Q: The target is the molybdopterin converting factor small subunit: MTEPDRTGPGTTGSTAGSATAGSAAAGSVTVAVRLPTVLRPFAGGAERVEVEVDGPPTVTSVFAALEGQHPALRRRLTDEQGAVRRHVNIYLGNDNIRDLSGLQTELADGDELLVLPSVAGG

The starting binder is a nanobody, numbered sequentially along its chain: QVQLVESGGGLVQAGGSLRLSCAASGFDFYYYAMGWYRQAPGKQRELVAAIGVVNQTGYGDSVKGRFTISRGNAKNTVYLQMNSLSVEDTAVYYCARGGEEGQFSLGEEDVGYWGQGTQVTVSS

Predicted starting complex, target first:
Amino acid sequence: MTEPDRTGPGTTGSTAGSATAGSAAAGSVTVAVRLPTVLRPFAGGAERVEVEVDGPPTVTSVFAALEGQHPALRRRLTDEQGAVRRHVNIYLGNDNIRDLSGLQTELADGDELLVLPSVAGG
Amino acid sequence: QVQLVESGGGLVQAGGSLRLSCAASGFDFYYYAMGWYRQAPGKQRELVAAIGVVNQTGYGDSVKGRFTISRGNAKNTVYLQMNSLSVEDTAVYYCARGGEEGQFSLGEEDVGYWGQGTQVTVSS
Repeated sequence: MTEPDRTGPGTTGSTAGSATAGSAAAGSVTVAVRLPTVLRPFAGGAERVEVEVDGPPTVTSVFAALEGQHPALRRRLTDEQGAVRRHVNIYLGNDNIRDLSGLQTELADGDELLVLPSVAGG
Repeated sequence: QVQLVESGGGLVQAGGSLRLSCAASGFDFYYYAMGWYRQAPGKQRELVAAIGVVNQTGYGDSVKGRFTISRGNAKNTVYLQMNSLSVEDTAVYYCARGGEEGQFSLGEEDVGYWGQGTQVTVSS
């Protein structure tokens, strides 16, 4: 049983789940990344990984934190150009981040990213 | 072990409402599409409603606007709210789970597990 991390800074994020440039919250933000079964070996078997993100809370920041914590997982999610791999889809709430601001999508404390494999380009 | 347990079926007057629940266990509920199928006597089983892992929904044409699917991920339960029922809605209703994580479609060939079904009977 994984206990939730209670150490979260107060975040006055401008817009969760919306593509808005420009706002960075002070302090660290906790973001969860939920993993399909095929990716769990790259995160020690975890179904869900929490990361603390310094600086501007974006999807880029989450991948930077994953590099420190689970580098093999990060390499399965982004290619050598830093882009999300074609067979990987990442959702914030109900929205694929490709329909938001992509890697620059702003996040708020307690947000959860859902990682799905692409079966039909979805 | 995967288990899907339907409840909430029964007899209801035409024009009435009913809410079905499907309690799920034995798998990571977050990662599977869930849905409801129904089968009336003498008819093929048909999709009623599906809800995906990011709450995207789809409905059969005959139930659009009357039925609403939802999921309570904290309770591992999928719901079907059925309003404006008519005698044509009389059927056994089956909870269904997708076969693979992250699967968006819930066509009958894509269902991995079925519940035992719950009878809904609409009287005129």

A: All structures and binding outcomes here are computed predictions, not assay measurements.

Q: Does the binder edit Val54Ile improve predicted binding?

A: Yes, it does. In CDR2, both valine and isoleucine rest against target Tyr91, and the extra carbon may fit the aromatic surface better. Elsewhere, binder Asp28 gains a salt bridge to target Arg34, and binder Tyr31 gains packing against target Val115. This design becomes the parent, the basis for further edits.

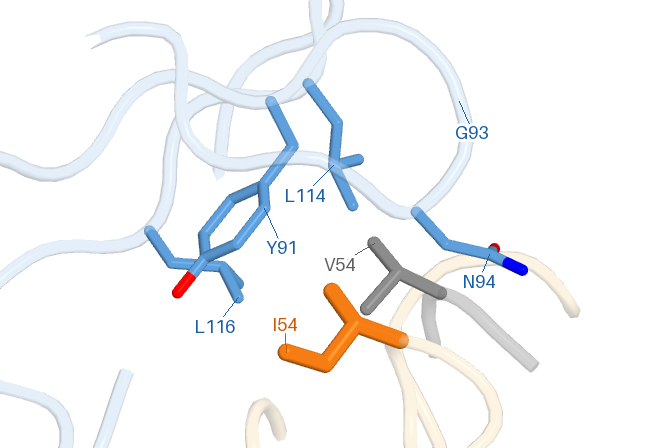
Val54Ile, with the old side chain in gray, the new one in orange and target residues, including Tyr91 and Asn94, in blue. These views use one predicted model apiece and draw its polar contacts as dashes; some don't hold up in repeat predictions, and the text doesn't count them.

Q: Would Gly107Lys leave binding unaffected?

A: No, predicted binding rises. Neither residue at this CDR3 position keeps a steady contact with the target. Binder Asp28 and Glu101 lose salt bridges to target Arg34 and Arg40, respectively, and binder Phe104 comes off target Leu116, so the contacts do not explain the gain. Lys107 joins Ile54 in the parent.

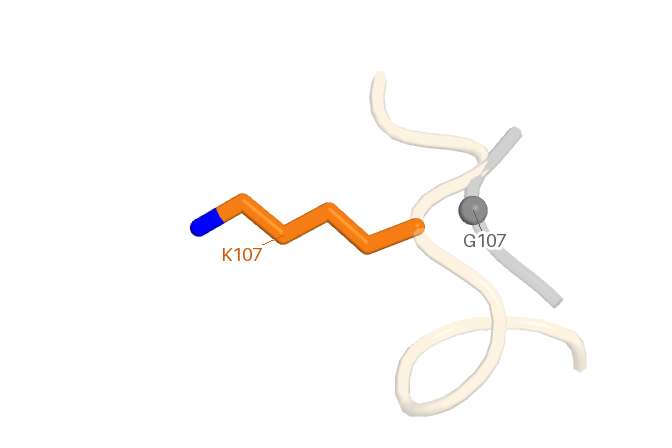
Gly107Lys, with no target residue near enough to be drawn.

Q: Is Gln103Ile a favourable edit?

A: No, it is predicted to be highly unfavourable. The CDR3 glutamine only brushes target Val119, yet with isoleucine the binder cannot be placed reliably. So slight a contact hardly accounts for this, though a branched, nonpolar side chain might disturb the loop. The parent keeps Gln103.

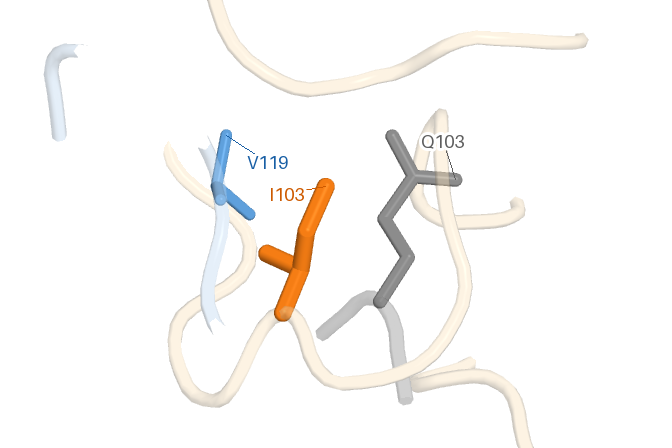
Gln103Ile beside target Val119.

Q: Does Tyr31Val tighten or loosen the modelled complex?

A: It loosens it greatly. Binder Tyr31, in CDR1, hydrogen-bonds to the backbone of target Arg34 and Val115, and nestles against both, along with Leu35, Pro36, Leu114 and Leu116. Valine gives no dependable bound structure, probably because it has neither the ring to cover this largely nonpolar patch nor the hydroxyl. Tyr31 stays.

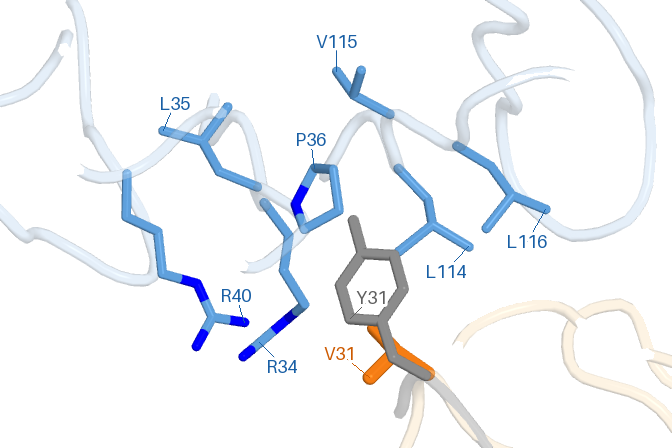
Tyr31Val laid onto the parent's pose, among target Arg34, Pro36, Val115 and Leu116.

Q: True or false: compared with the parent, Ile54Ser changes binding very little.

A: False; predicted binding deteriorates sharply. Isoleucine lies against target Tyr91, whereas small, polar serine leaves the binder's placement uncertain. The order of isoleucine, then valine, then serine suggests that this spot rewards nonpolar bulk. Ile54 is retained.

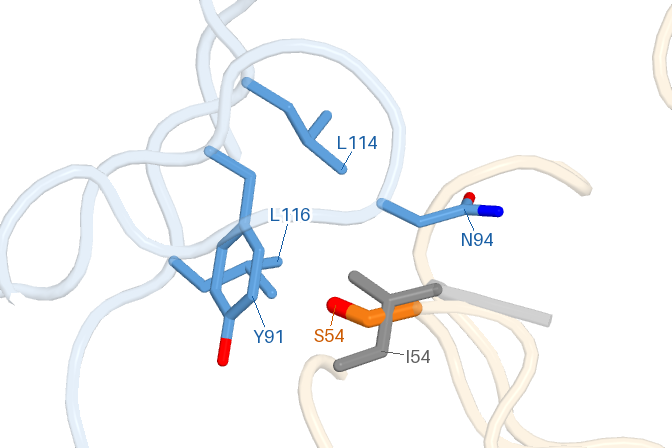
Ile54Ser near target Tyr91, Asn94, Leu114 and Leu116.

Q: Good or bad for binding: Tyr30Arg?

A: Good, by prediction. The CDR1 tyrosine leans on target Arg34, while arginine reaches target Leu114 as well. Binder Asp28 regains its salt bridge to target Arg34, although binder Asn55 loses a hydrogen bond to target Asn94. Arginine's long chain can pack despite a like charge nearby, and the added contacts may outweigh the loss. The parent now carries Arg30, Ile54 and Lys107.

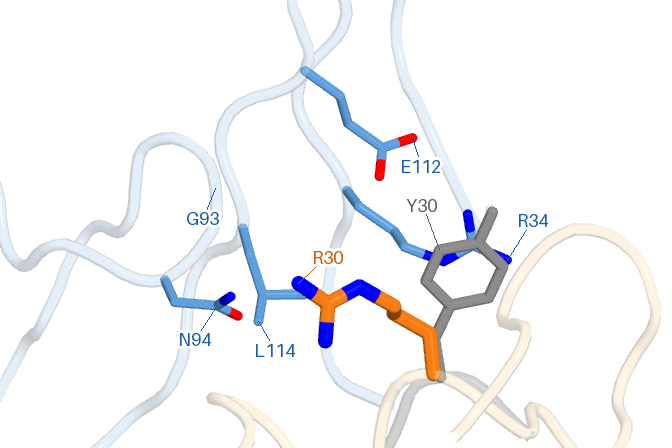
Tyr30Arg with target Arg34, Glu112 and Leu114.

Q: Does Asn55Tyr represent an improvement?

A: No, a large predicted regression. Both side chains at this CDR2 position touch target Asn94, and binder Glu101 even gains a salt bridge to target Arg40. The contacts leave the drop unexplained, though the ring may be too bulky here. Asn55 remains.

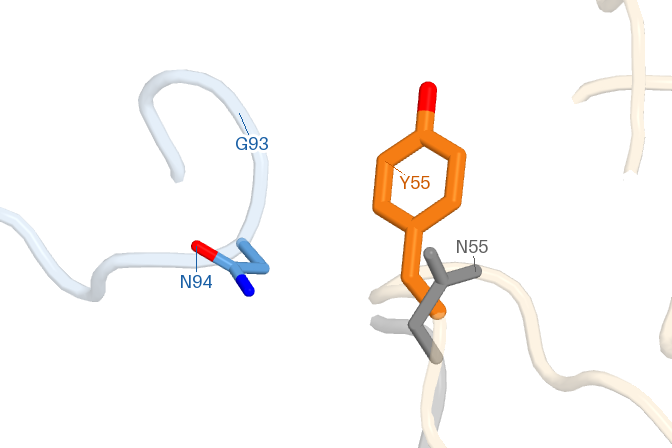
Asn55Tyr beside target Gly93 and Asn94.

Q: Is it true that Arg30Leu would leave binding unaffected?

A: No, computed binding drops steeply. Leucine still meets target Arg34 and Leu114, while binder Asn55 loses its packing against target Asn94. Touching the same two residues is evidently not enough, so arginine's reach or charged tip may matter. The parent keeps Arg30.

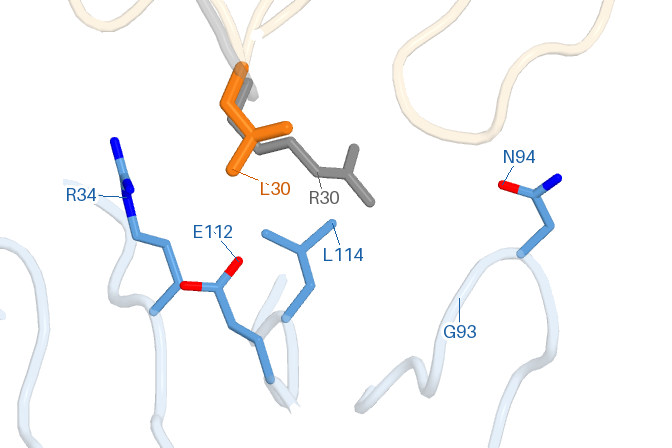
Arg30Leu near target Arg34, Asn94 and Leu114.

Q: Would Glu101Asp be favourable for binding?

A: No, the prediction is strongly unfavourable. Binder Glu101, in CDR3, sits against target Pro36 and Thr37 and hydrogen-bonds to both the backbone and side chain of that threonine. Aspartate keeps the charge but yields no trustworthy complex. Being one carbon shorter, it may fail to reach those partners. The edit is set aside.

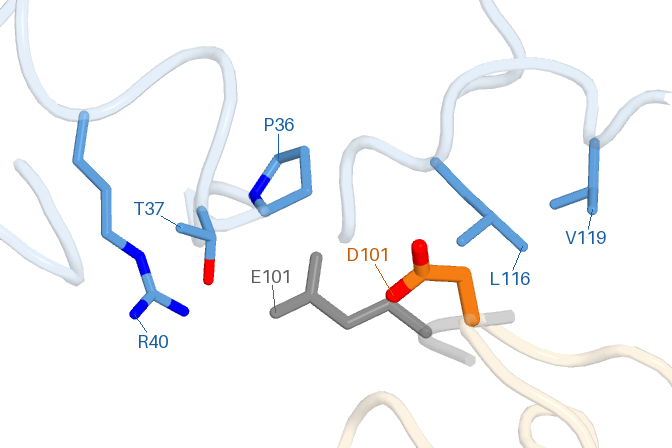
Glu101Asp laid onto the parent's pose, by target Pro36, Thr37 and Arg40.

Q: In the model, does Tyr31Trp tighten or loosen the complex?

A: It loosens it. Tryptophan keeps most of the packing, but trades the backbone hydrogen bonds to target Arg34 and Val115 for a bond to target Glu47, and the binder shifts. Binder Arg30 leaves target Leu114 and pairs with target Glu112, close to the like charge of target Arg34. Binder Asp28 loses its bridge to that arginine, and binder Ile54 parts from target Asn94. A large ring alone seems insufficient, and Tyr31 stays.

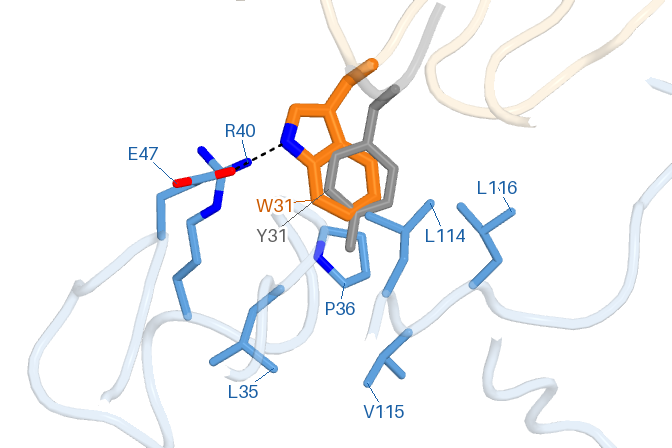
Tyr31Trp among target Pro36, Glu47, Leu114 and Val115.

Q: True or false: Gln103Tyr makes little difference to binding.

A: False; expected binding is far worse. Glutamine merely grazes target Val119 and Gly122, but tyrosine leaves no reliable bound arrangement. As with isoleucine, direct contacts say little about why; the loop may prefer a flexible, polar residue. The parent is unchanged.

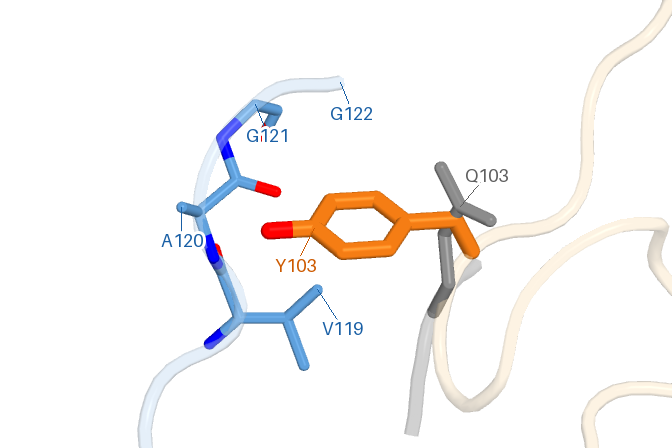
Gln103Tyr laid onto the parent's pose, alongside target Val119 through Gly122.

Q: Is Arg30Lys good or bad for binding?

A: Very bad, in the model. Arginine lies against target Arg34 and Leu114, whereas with lysine the docking becomes uncertain despite the same charge. Since tyrosine and leucine also trail arginine, its length and flat guanidinium group may be what suits this site. Arg30 is retained.

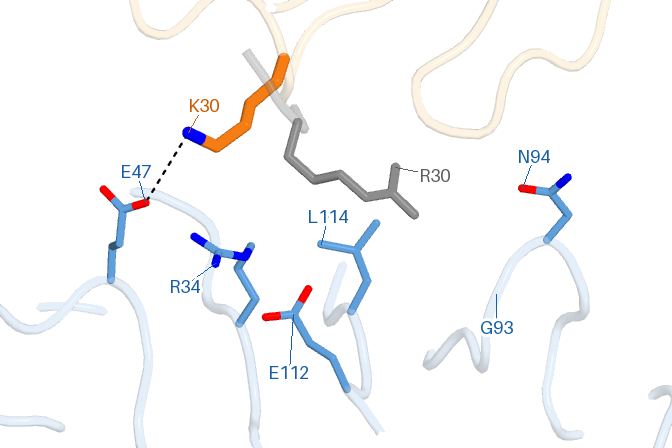
Arg30Lys with target Arg34, Glu112 and Leu114.

Q: Does Glu101Leu improve on the parent?

A: No, it is a major regression in predicted binding. Leucine cannot make glutamate's hydrogen bonds to target Thr37, and it settles against target Arg34, Leu35, Pro36 and Leu116 as the binder moves. Binder Tyr31 picks up target Glu112 and binder Val53 picks up target Leu116, but binder Asp28 loses its salt bridges to target Arg34 and Arg40. The new contacts apparently cannot replace those polar anchors, and Glu101 stays.

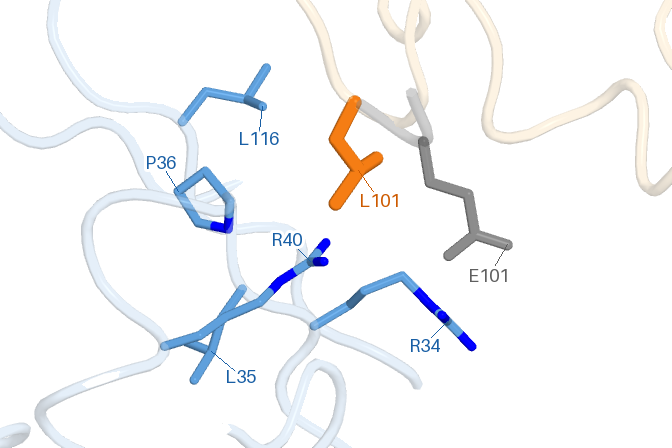
Glu101Leu, with the parent laid onto the new pose, near target Arg34, Leu35, Pro36 and Leu116.

Q: Would binding be unaffected by Gly102Ser?

A: No, it is predicted to fall a long way. This CDR3 glycine has only glancing contact with target Leu116 and Val119, and the serine design cannot be positioned with confidence. Glycine permits backbone angles that other residues resist, which this loop may need. The parent keeps it.

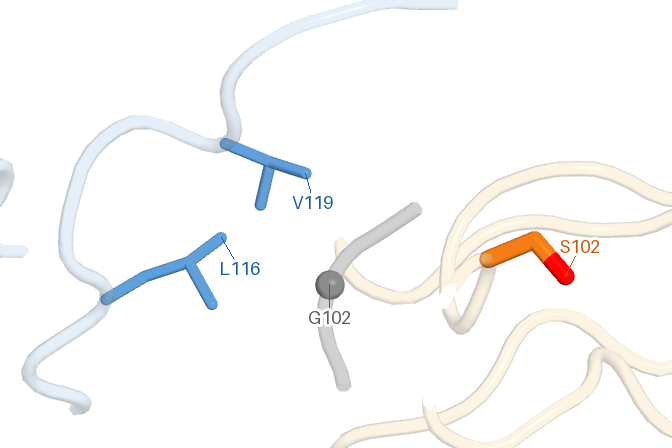
Gly102Ser laid onto the parent's pose, beside target Leu116 and Val119.

Q: Is Glu101Val favourable?

A: No, it is very unfavourable in the prediction. Short, nonpolar valine has nothing to replace glutamate's hydrogen bonds to target Thr37, which plausibly explains why no convincing complex emerges. The edit is not carried forward.

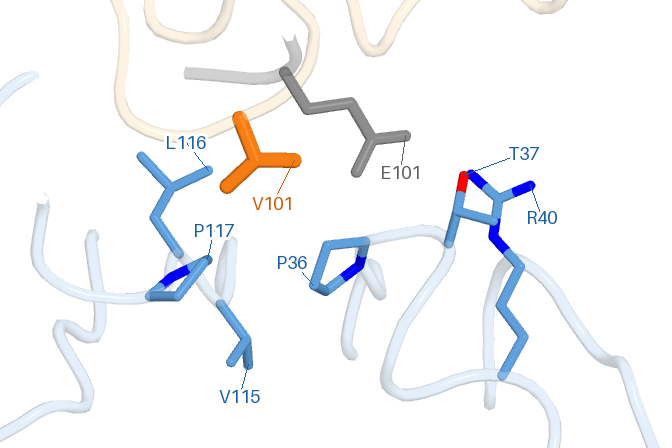
Glu101Val near target Pro36, Thr37 and Arg40.

Q: Does Asn55Gly make the modelled complex tighter or looser?

A: Neither; it is about the same. Asparagine rests on target Asn94, while glycine scarcely reaches it. That contact therefore seems to contribute little, and the position appears to tolerate losing its side chain much better than gaining a tyrosine ring. The parent retains Asn55.

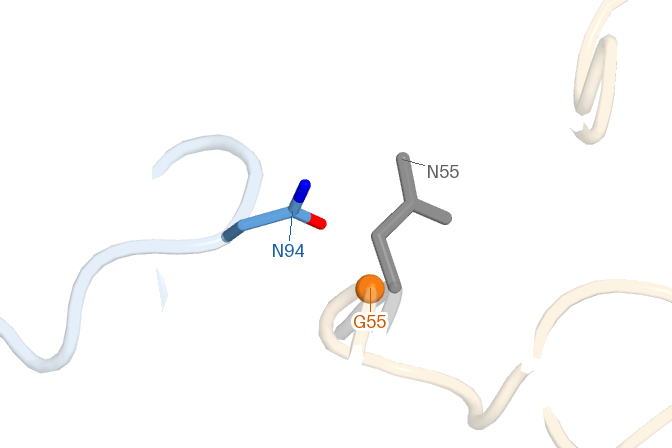
Asn55Gly beside target Asn94.

Q: True or false: Glu101Ser changes binding very little.

A: False; computed binding deteriorates severely. The binder has no well-defined placement with serine, which can hydrogen-bond but is probably too short to reach target Thr37. Together with aspartate, leucine and valine, this suggests a need for both glutamate's length and its carboxylate. Glu101 remains.

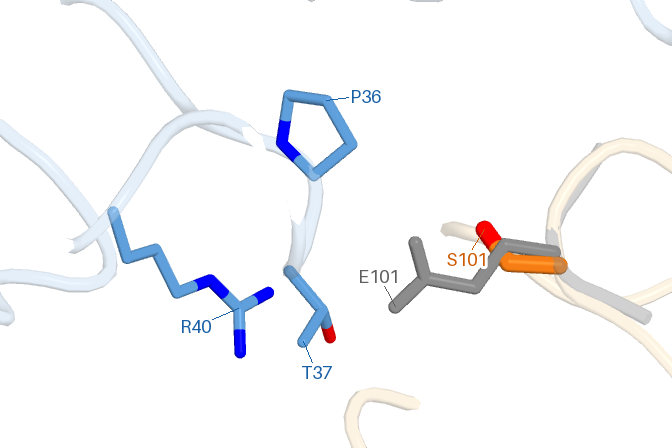
Glu101Ser laid onto the parent's pose, by target Pro36, Thr37 and Arg40.

Q: Which design is best overall?

A: Tyr30Arg/Val54Ile/Gly107Lys is predicted to bind far better than the start, with moderate confidence in its modelled interface. Its sequence is: QVQLVESGGGLVQAGGSLRLSCAASGFDFRYYAMGWYRQAPGKQRELVAAIGVINQTGYGDSVKGRFTISRGNAKNTVYLQMNSLSVEDTAVYYCARGGEEGQFSLKEEDVGYWGQGTQVTVSS

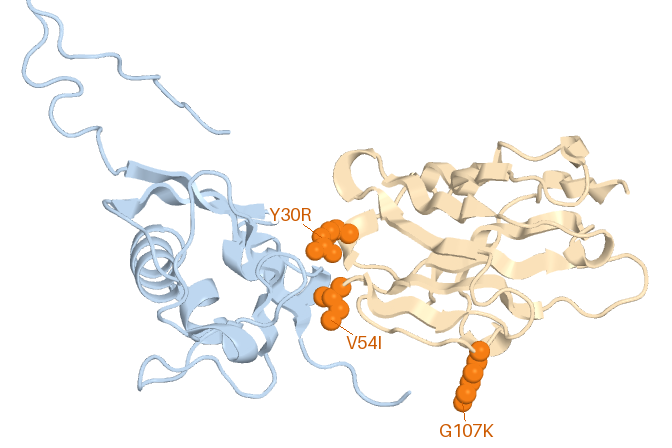
The whole final complex, with the target in pale blue, the binder in pale orange and the Tyr30Arg/Val54Ile/Gly107Lys side chains as orange spheres.

Q: What does this target want from a binder?

A: The predictions favour an interface centred on binder Tyr31, whose ring covers the target patch around Pro36, Leu114 and Leu116, with hydrogen bonds to the backbone of target Arg34 and Val115. Beside it, they favour binder Arg30 against target Arg34 and Leu114. Binder Asp28 pairs with target Arg34 and Arg40, though no edit tests it.

In the binder's other loops, they favour nonpolar Ile54 against target Tyr91 and Asn94, and the long, acidic Glu101 bonding to target Thr37. Binder Lys107 is preferred to glycine for reasons the contacts do not reveal.

They argue against a small polar residue at binder position 54, a bulky ring at 55, serine in place of Gly102, and isoleucine or tyrosine in place of Gln103. Even the close substitutes Arg30Lys, Tyr31Trp and Glu101Asp weaken predicted binding, so at those positions the target appears to want a particular reach and hydrogen-bonding geometry as well as the matching class of side chain.